# Tuning a minibinder against an anti-sigma factor antagonist

We started with a 72-residue minibinder of three helices, modelled against an anti-sigma factor antagonist from Pontibacter. Its first helix lay along the target's helical face, while the end of its second helix, a loop and its third helix covered an adjoining, largely hydrophobic patch.

The target sequence: MKKKTEEYSAQDFLVKVEQLDKVAVIRLAGELDANTAVAADDALSKAVMAAFEYLLIDCQDLRYISSAGVGVLLSSLHACTEKKIQIIFCGLQPKIKNVFAILGLENIITQTATREEALQYAASSAKPPLK

The starting binder: MSERERIEREERFIERQERAITRVLLRILRERNPGGRLSEEELRAEAREMAERFRSMSFDEIREFLEEFRGQ

In silico complex, binder last:
């Protein structure tokens, strides 16, 4: 398995981008708020442009998100929808998972408890282009 | 980067976010609009209004807005 790794850093916030076969993996760490939103959006936009079939957002180290930060994630969701890329969130901490529930996003996004489960989901759900 | 370029970049970021948030909110509101009580134009207006304020809203405020469409 061949990895490609890129890393973006904004003050008190880290975005790390990896490519694992057909899955672009984004790891978010720290606090995603109005101060980090532009940098996060830049990194996520690039990851969406590079993704093939899946974009995995690993949130296990994401400790805080504001409504501005949620806006960035919704922008990524919309962009993935337009490009027919499936976005998968993993490792959401309970407070952030509750934010998604408040917004009614459970039925729109795919969530898994761990990164490994998300990768297994992507591997088992991958379909060759038939049409 | 000049101040003018920084302002223009931030404006483009905000506009892009508002469009994306509007689209996602519209999907959510359509699912909560049982029986089609609101027109598509009314749903778009609600989604746009919320999207313009979204980044400054608390999650309690967002919940209250979305609950106006619940209960059907």
């Amino acid at each position: 398995m061949k990895k490609k790794t890129e890393e973006y850093s904004a003050q008190d916030f880290l975005v790390k981008v990896e490519q694992l076969d057909k899955v672009a993996v984004i790891r978010l760490a720290g606090e995603l708020d109005a101060n980090t939103a532009v940098a996060a959006d830049d990194a996520l936009s690039k990851a969406v442009m590079a993704a093939f079939e899946y974009l995995l957002i690993d949130c296990q180290d994401l400790r805080y998100i504001s409504s501005a930060g949620v806006g960035v994630l919704l922008s990524s969701l919309h962009a993935c929808t337009e490009k027919k890329i499936q976005i998968i969130f993993c490792g959401l901490q309970p407070k952030i998972k509750n934010v998604f529930a408040i917004l009614g996003l459970e039925n729109i996004i795919t969530q898994t408890a761990t990164r490994e489960e998300a990768l297994q989901y992507a591997a088992s759900s991958a379909k060759p282009p038939l049409k | 980067m000049s101040e003018r370029e920084r302002i223009e970049r931030e404006e483009r970021f905000i506009e892009r976010q508002e469009r994306a948030i509007t689209r996602v909110l519209l999907r959510i509101l359509r699912e909560r609009n049982p029986g089609g009580r609101l027109s598509e134009e009314e749903l778009r207006a609600e989604a746009r209004e919320m999207a313009e304020r979204f980044r400054s809203m608390s999650f309690d405020e967002i919940r209250e807005f979305l609950e106006e469409f619940r209960g059907q």

Every structure and binding effect here was computed rather than measured, and may be mistaken. Each round mutated the best design so far, the incumbent, and was compared with it.

## I14->V

We began in the binder's first helix, where I14 had no steady contact with the target. With I14->V, the binder was predicted to bind about as tightly as before. Valine made no lasting contact either, so the missing methyl group probably mattered little.

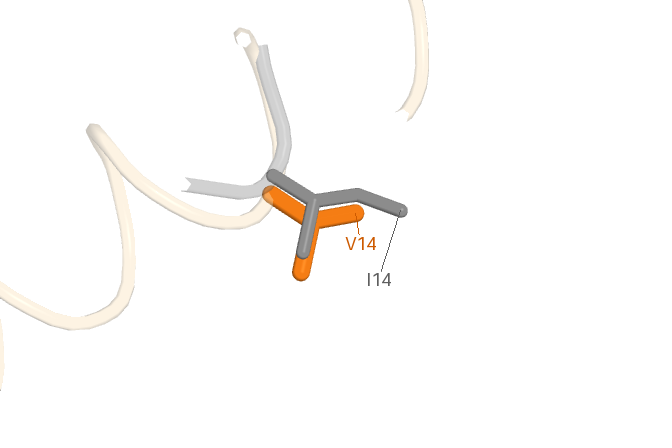
I14->V, with no target residue near enough to draw; close-ups show old side chains in gray, new ones in orange and target residues in blue. Throughout, dashed lines are the polar contacts of just the one model drawn; some don't hold up in repeat predictions, and the text doesn't count them.

## I21->L + F54->L

The binder's I21, in helix 1, rested against target G71. Its F54, in helix 2, covered target S67, V70, L74 and L103 and made a backbone hydrogen bond to S67.

This variant was predicted to bind far less strongly than the incumbent, and was dropped. It could not be placed reliably on the target, so we had no new contacts to read and no way to divide the blame.

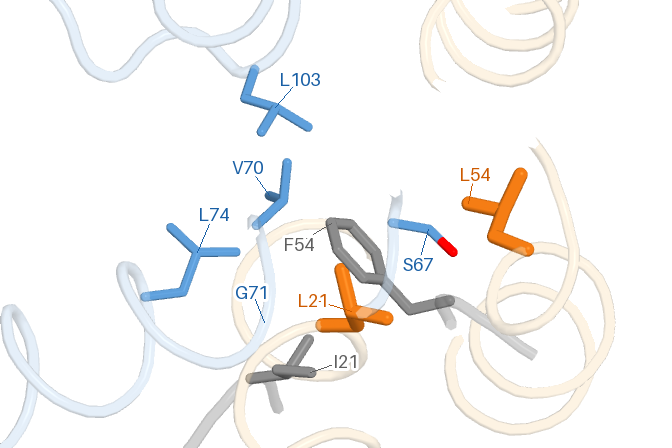
I21->L + F54->L, with target S67, V70, G71, L74 and L103.

## F59->Q

In helix 3, the binder's F59 lay against target S66, S67, V70 and V99. Bearing F59->Q, the binder had essentially unchanged predicted affinity, and the incumbent stayed.

Glutamine sat instead by target Y64 and I65, hydrogen-bonding to the backbone of I65 and, through its own backbone, to Y64. These polar contacts may have offset the lost aromatic packing.

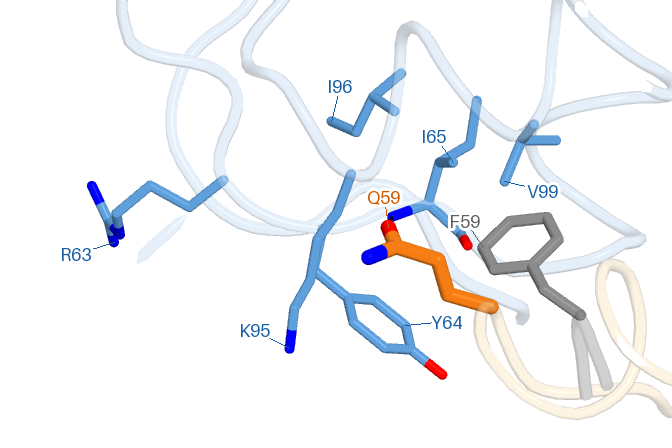
F59->Q, with the old binder overlaid on the new pose, near target Y64, I65, K95, I96 and V99.

## F54->M + I62->M

This round changed the binder's F54, with its broad footprint around target V70, and I62 in helix 3, which touched target L103. In the double variant, predicted recognition of the target was greatly improved, and it became the incumbent.

The pose shifted. M54 kept the backbone bond to target S67 but gave up the ring's packing, while M62 reached target S66, S67, V70 and V99. The binder's F59 moved toward target Y64, and its V24 gained target L103. Flexible methionines plausibly let the surfaces settle together, though neither mutation was tested alone.

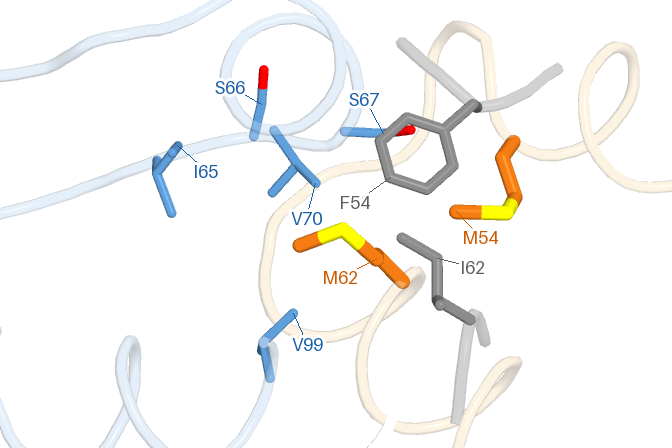
F54->M + I62->M, with the old binder overlaid on the new pose, near target I65, S66, S67, V70 and V99.

## F13->G

Back in helix 1, the binder's F13 spread across target A37, V38, D41 and V72. Relative to the incumbent, F13->G weakened the predicted association, and was set aside.

Glycine only grazed target D41. Removing the ring presumably left that patch uncovered, and glycine also tends to destabilize helices.

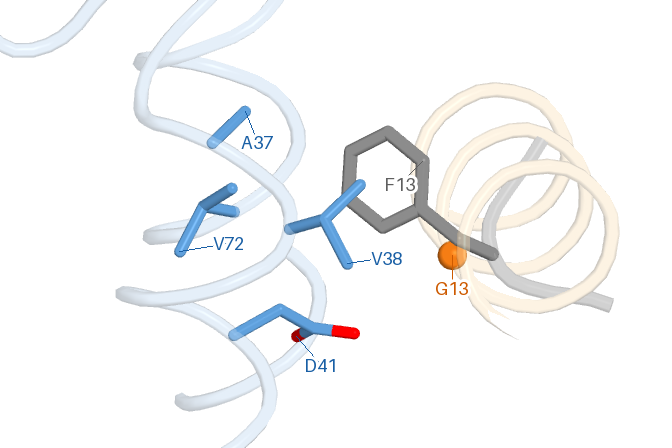
F13->G, with target A37, V38, D41 and V72.

## I21->T + R23->P

Further along helix 1, the binder's I21 sat over target G71, and its R23 leaned on and hydrogen-bonded to target H78. With both mutations, the binder appeared in the model to bind far less tightly, so the incumbent stood.

The pose moved, threonine merely brushed target L74, and proline touched H78 without the hydrogen bond. Proline could have distorted the helix, and threonine offered less hydrophobic surface; either might have contributed.

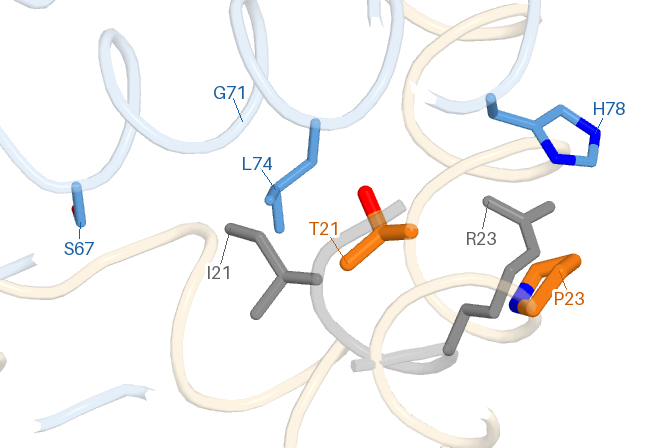
I21->T + R23->P, with target S67, G71, L74 and H78.

## F13->I + V24->Y

Here the binder's F13, over the patch around target V38, changed along with V24, which nestled among target L74, L103 and L105. The variant was computed to bind much less strongly than the incumbent, and was discarded.

Isoleucine held target V38 and D41 but missed A37 and V72. Tyrosine traded target L103 for L77. One side chain may have been too short and the other too bulky, but the effects were not separated.

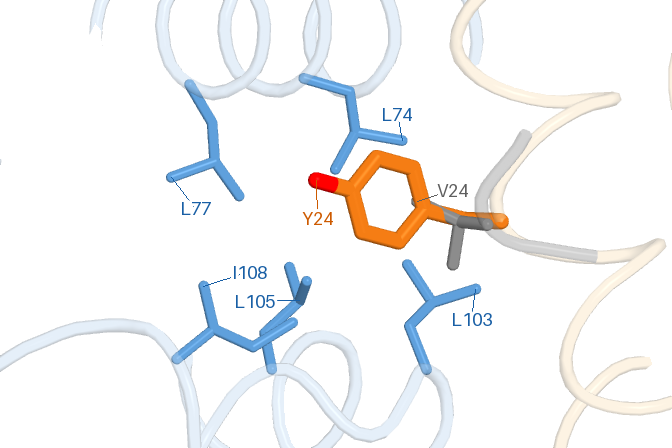
V24->Y, with target L74, L77, L103, L105 and I108.

## F13->V + F59->V

Two binder rings changed together: F13 in helix 1, and F59, which now lay along target Y64, I65, K95, I96 and V99. Bearing both valines, the binder was expected to bind far more weakly, and we kept the incumbent.

V13 also fell short of target A37 and V72. V59 lost the packing against target Y64 but gained a backbone bond to I65. Reduced coverage was a plausible cause, as was valine's modest helix propensity.

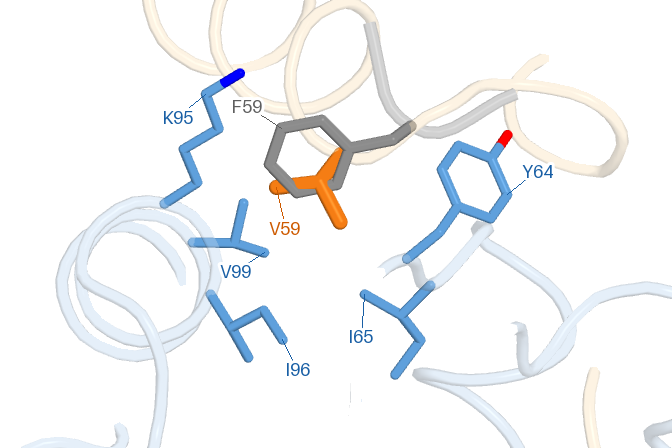
F59->V, with target Y64, I65, K95, I96 and V99.

## F59->Y

Next, a hydroxyl was added to the binder's F59, in that same site between target Y64 and K95. Predicted recognition improved over the incumbent, and the tyrosine was carried forward.

Y59 kept most of the packing and hydrogen-bonded to the backbone of target K95. The binder's R55 and M57 also gained backbone bonds to target S67. Glutamine had earlier matched phenylalanine here, in a different background, so the site seemed to welcome polar groups as well as rings. Tyrosine supplied both.

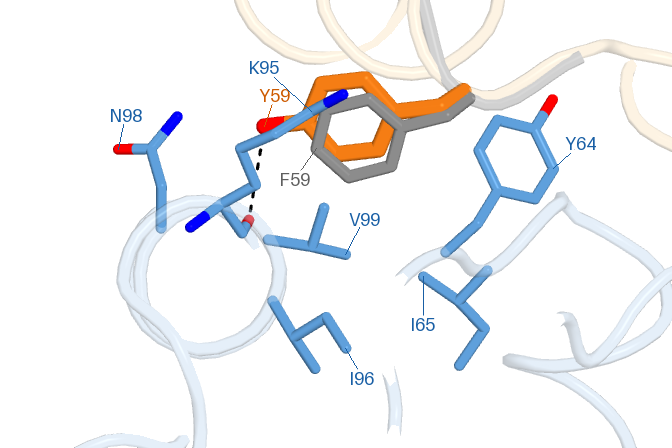
F59->Y, with target Y64, I65, K95, I96, N98 and V99.

## L25->Y

The binder's L25, in helix 1, only skimmed target L103. Relative to the incumbent, L25->Y weakened the modelled association and was not kept.

Tyrosine found no steady partner on the target, although the binder's M54 gained packing with target S67 and V70. The contacts did not explain the loss; perhaps leucine supported the binder's own fold.

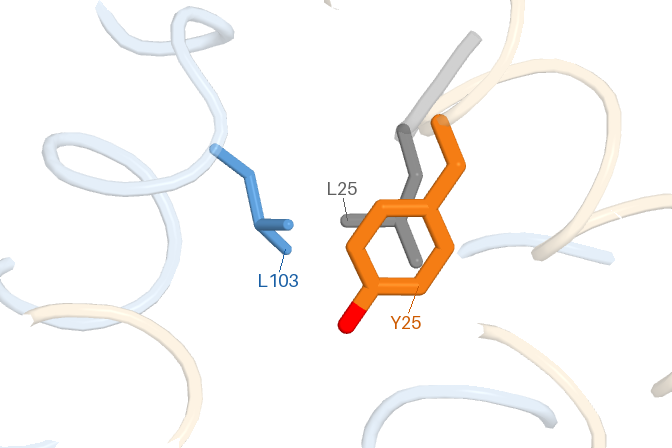
L25->Y, with target L103.

## S56->N + L66->I

The binder's loop residue S56 grazed target S67, while L66 in helix 3 lay against target I102 and L103. With this pair, the binder was predicted to bind about as tightly, leaving the incumbent in place.

N56 made a backbone hydrogen bond to target S67, and I66 retained leucine's partners. Similar hydrophobic bulk seemed to serve, and the added bond brought no evident net gain.

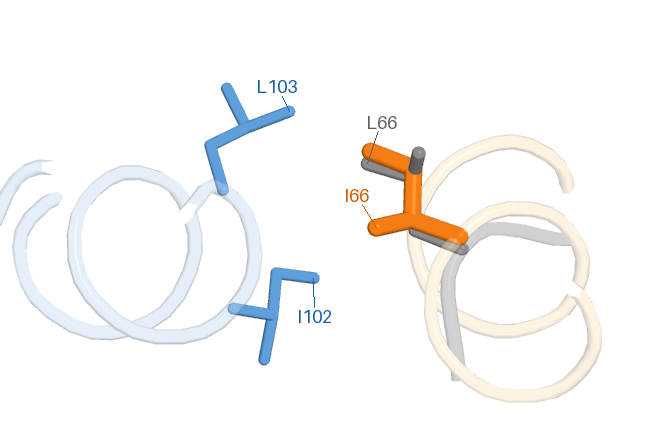
L66->I, with target I102 and L103.

## L25->N + E67->M

We returned to the binder's L25, at the fringe of target L103, together with E67 in helix 3, which touched target I102. This variant was predicted to bind less strongly than the incumbent, and was dropped.

Asparagine had no lasting target contact, and methionine still touched I102. The binder's R55 and M57 each lost a backbone bond to target S67. A disturbance of the fold would fit both this and L25->Y, though E67->M could have contributed.

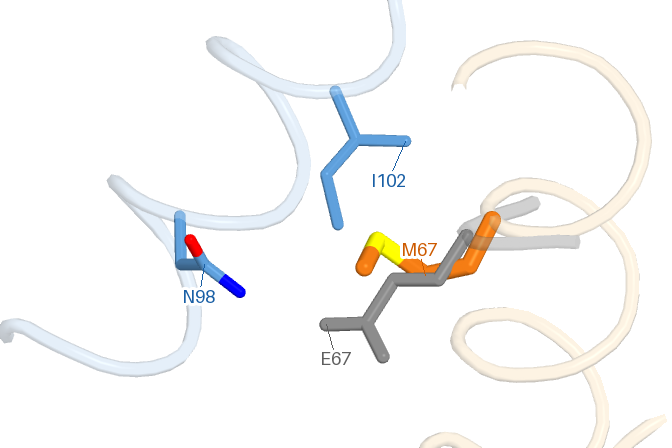
E67->M, with target N98 and I102.

## Q17->S + G71->A

In helix 1, the binder's Q17 touched target G71 and V72, hydrogen-bonding to the V72 backbone and to S75. The binder's own G71, in helix 3, had no steady target contact. Bearing both substitutions, the binder had stronger predicted binding and became the incumbent.

Serine retained only the contact with target G71, while the binder's F13 gained target A68. A smaller residue may have eased the fit, or alanine may have steadied helix 3. Glutamine's hydrogen bonds were apparently dispensable.

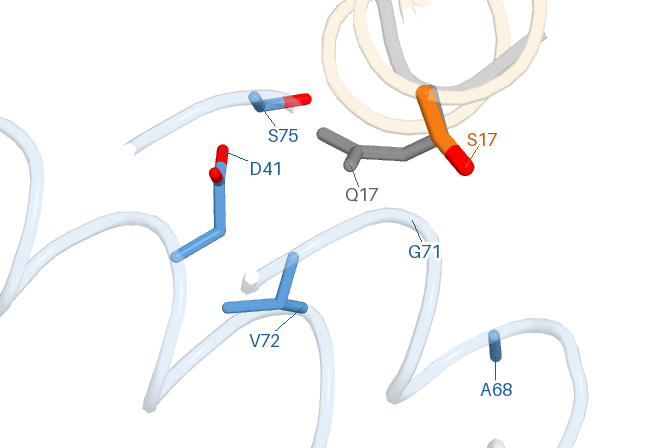
Q17->S, with target D41, A68, G71, V72 and S75.

## R9->I + S58->L

The binder's R9, in helix 1, touched target V38 and formed a salt bridge with D42. Its loop residue S58 lightly met target Y64 and S66. In this variant, predicted recognition was far poorer, and the incumbent remained.

No trustworthy pose emerged. Isoleucine could not form the salt bridge, and leucine might have crowded the loop, but both explanations were conjecture.

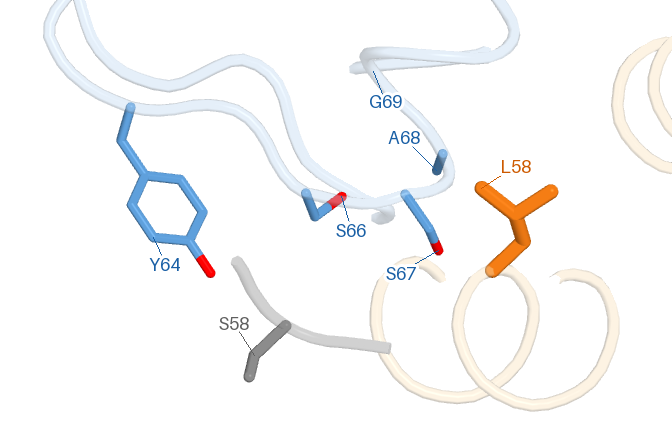
S58->L, with the variant overlaid on the earlier design's pose, near target Y64, S66, S67, A68 and G69.

## A20->F + L25->M

In helix 1, the binder's A20 fitted against target L74 and S75, while L25 just reached target L103. Relative to the incumbent, the pair greatly weakened the predicted association and was discarded.

Phenylalanine extended to target H78, but the binder's R23 lost its packing there and V24 lost target L105. M25 stayed marginal. The ring may have displaced its neighbors, although every variant at position 25 had fared worse.

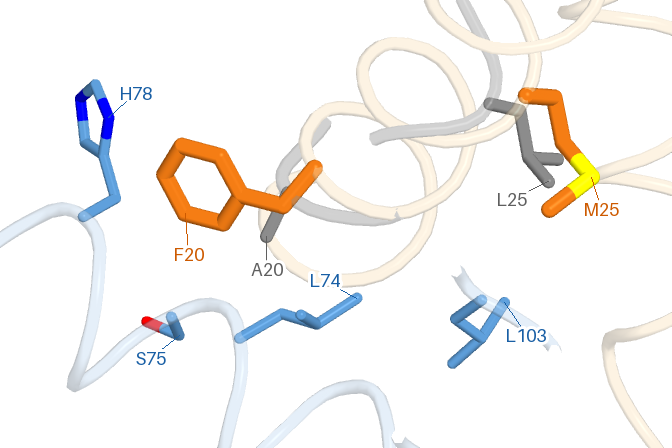
A20->F + L25->M, with target L74, S75, H78 and L103.

## S17->A

The binder's S17 lay against target G71. With S17->A, predicted binding was about as tight, and serine stayed. Alanine made the same contact, suggesting that the hydroxyl added little.

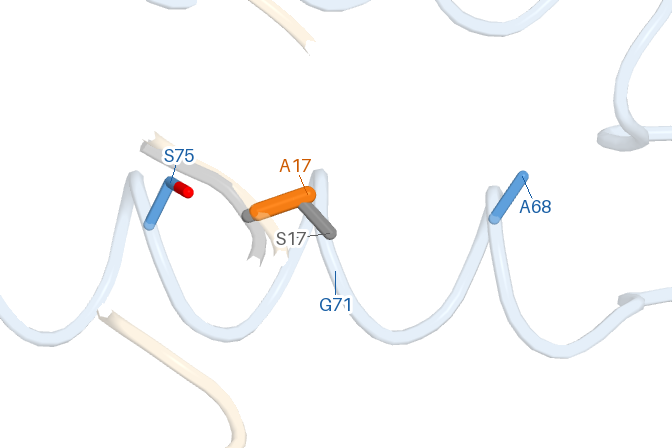
S17->A, with target A68, G71 and S75.

## M57->L + M62->I

The binder's loop residue M57 bonded through its backbone to both the backbone and side chain of target S67. Its M62 spanned target S66, S67, V70 and V99. This variant was predicted to bind far less strongly than the incumbent, and was not kept.

L57 retained only the backbone-to-backbone bond, and I62 no longer reached target V70 or V99. Methionine's length probably mattered at 62, although the loop mutation prevented a clean test.

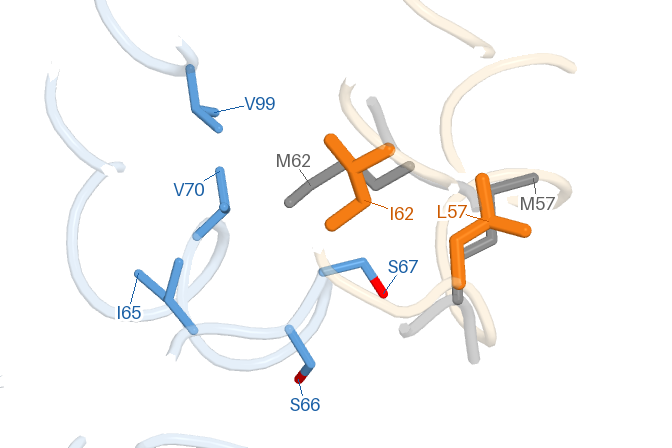
M57->L + M62->I, with target I65, S66, S67, V70 and V99.

## The resulting design

The best design carried Q17->S + F54->M + F59->Y + I62->M + G71->A. It had a confidently modelled interface and far stronger predicted binding than the start.

Its sequence: MSERERIEREERFIERSERAITRVLLRILRERNPGGRLSEEELRAEAREMAERMRSMSYDEMREFLEEFRAQ

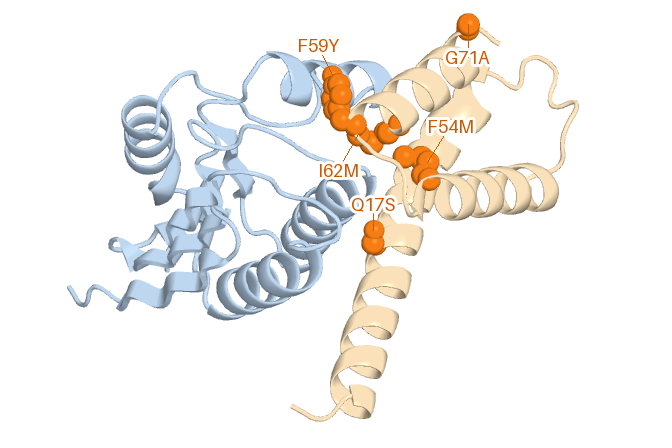
The whole final complex, with the target in pale blue, the binder in pale orange and changed side chains as orange spheres.

## What this target wanted

Along binder helix 1, the predictions favored a large aromatic residue at 13, covering the patch from target A37 and V38 to V72. The best design paired arginines at 9 and 16 with target D42 and D41, and R23 with target H78, though none was tested alone. Serine or alanine suited 17, opposite target G71, and compact hydrophobic residues appeared to suit 20, 21 and 24.

Across the adjoining patch, the predictions favored methionines at binder positions 54 and 62 as a pair, and tyrosine at 59 to combine packing with a bond to the target's K95 backbone. The binder's backbone from 54 to 57 held target S67, and an aliphatic residue at 66 covered target I102 and L103.

They argued against shrinking the binder's F13 or replacing L25. On the less certain evidence of paired mutations, they also disfavored bulky rings at 20 or 24, proline within helix 1, and changes to R9, I21, M57 or S58.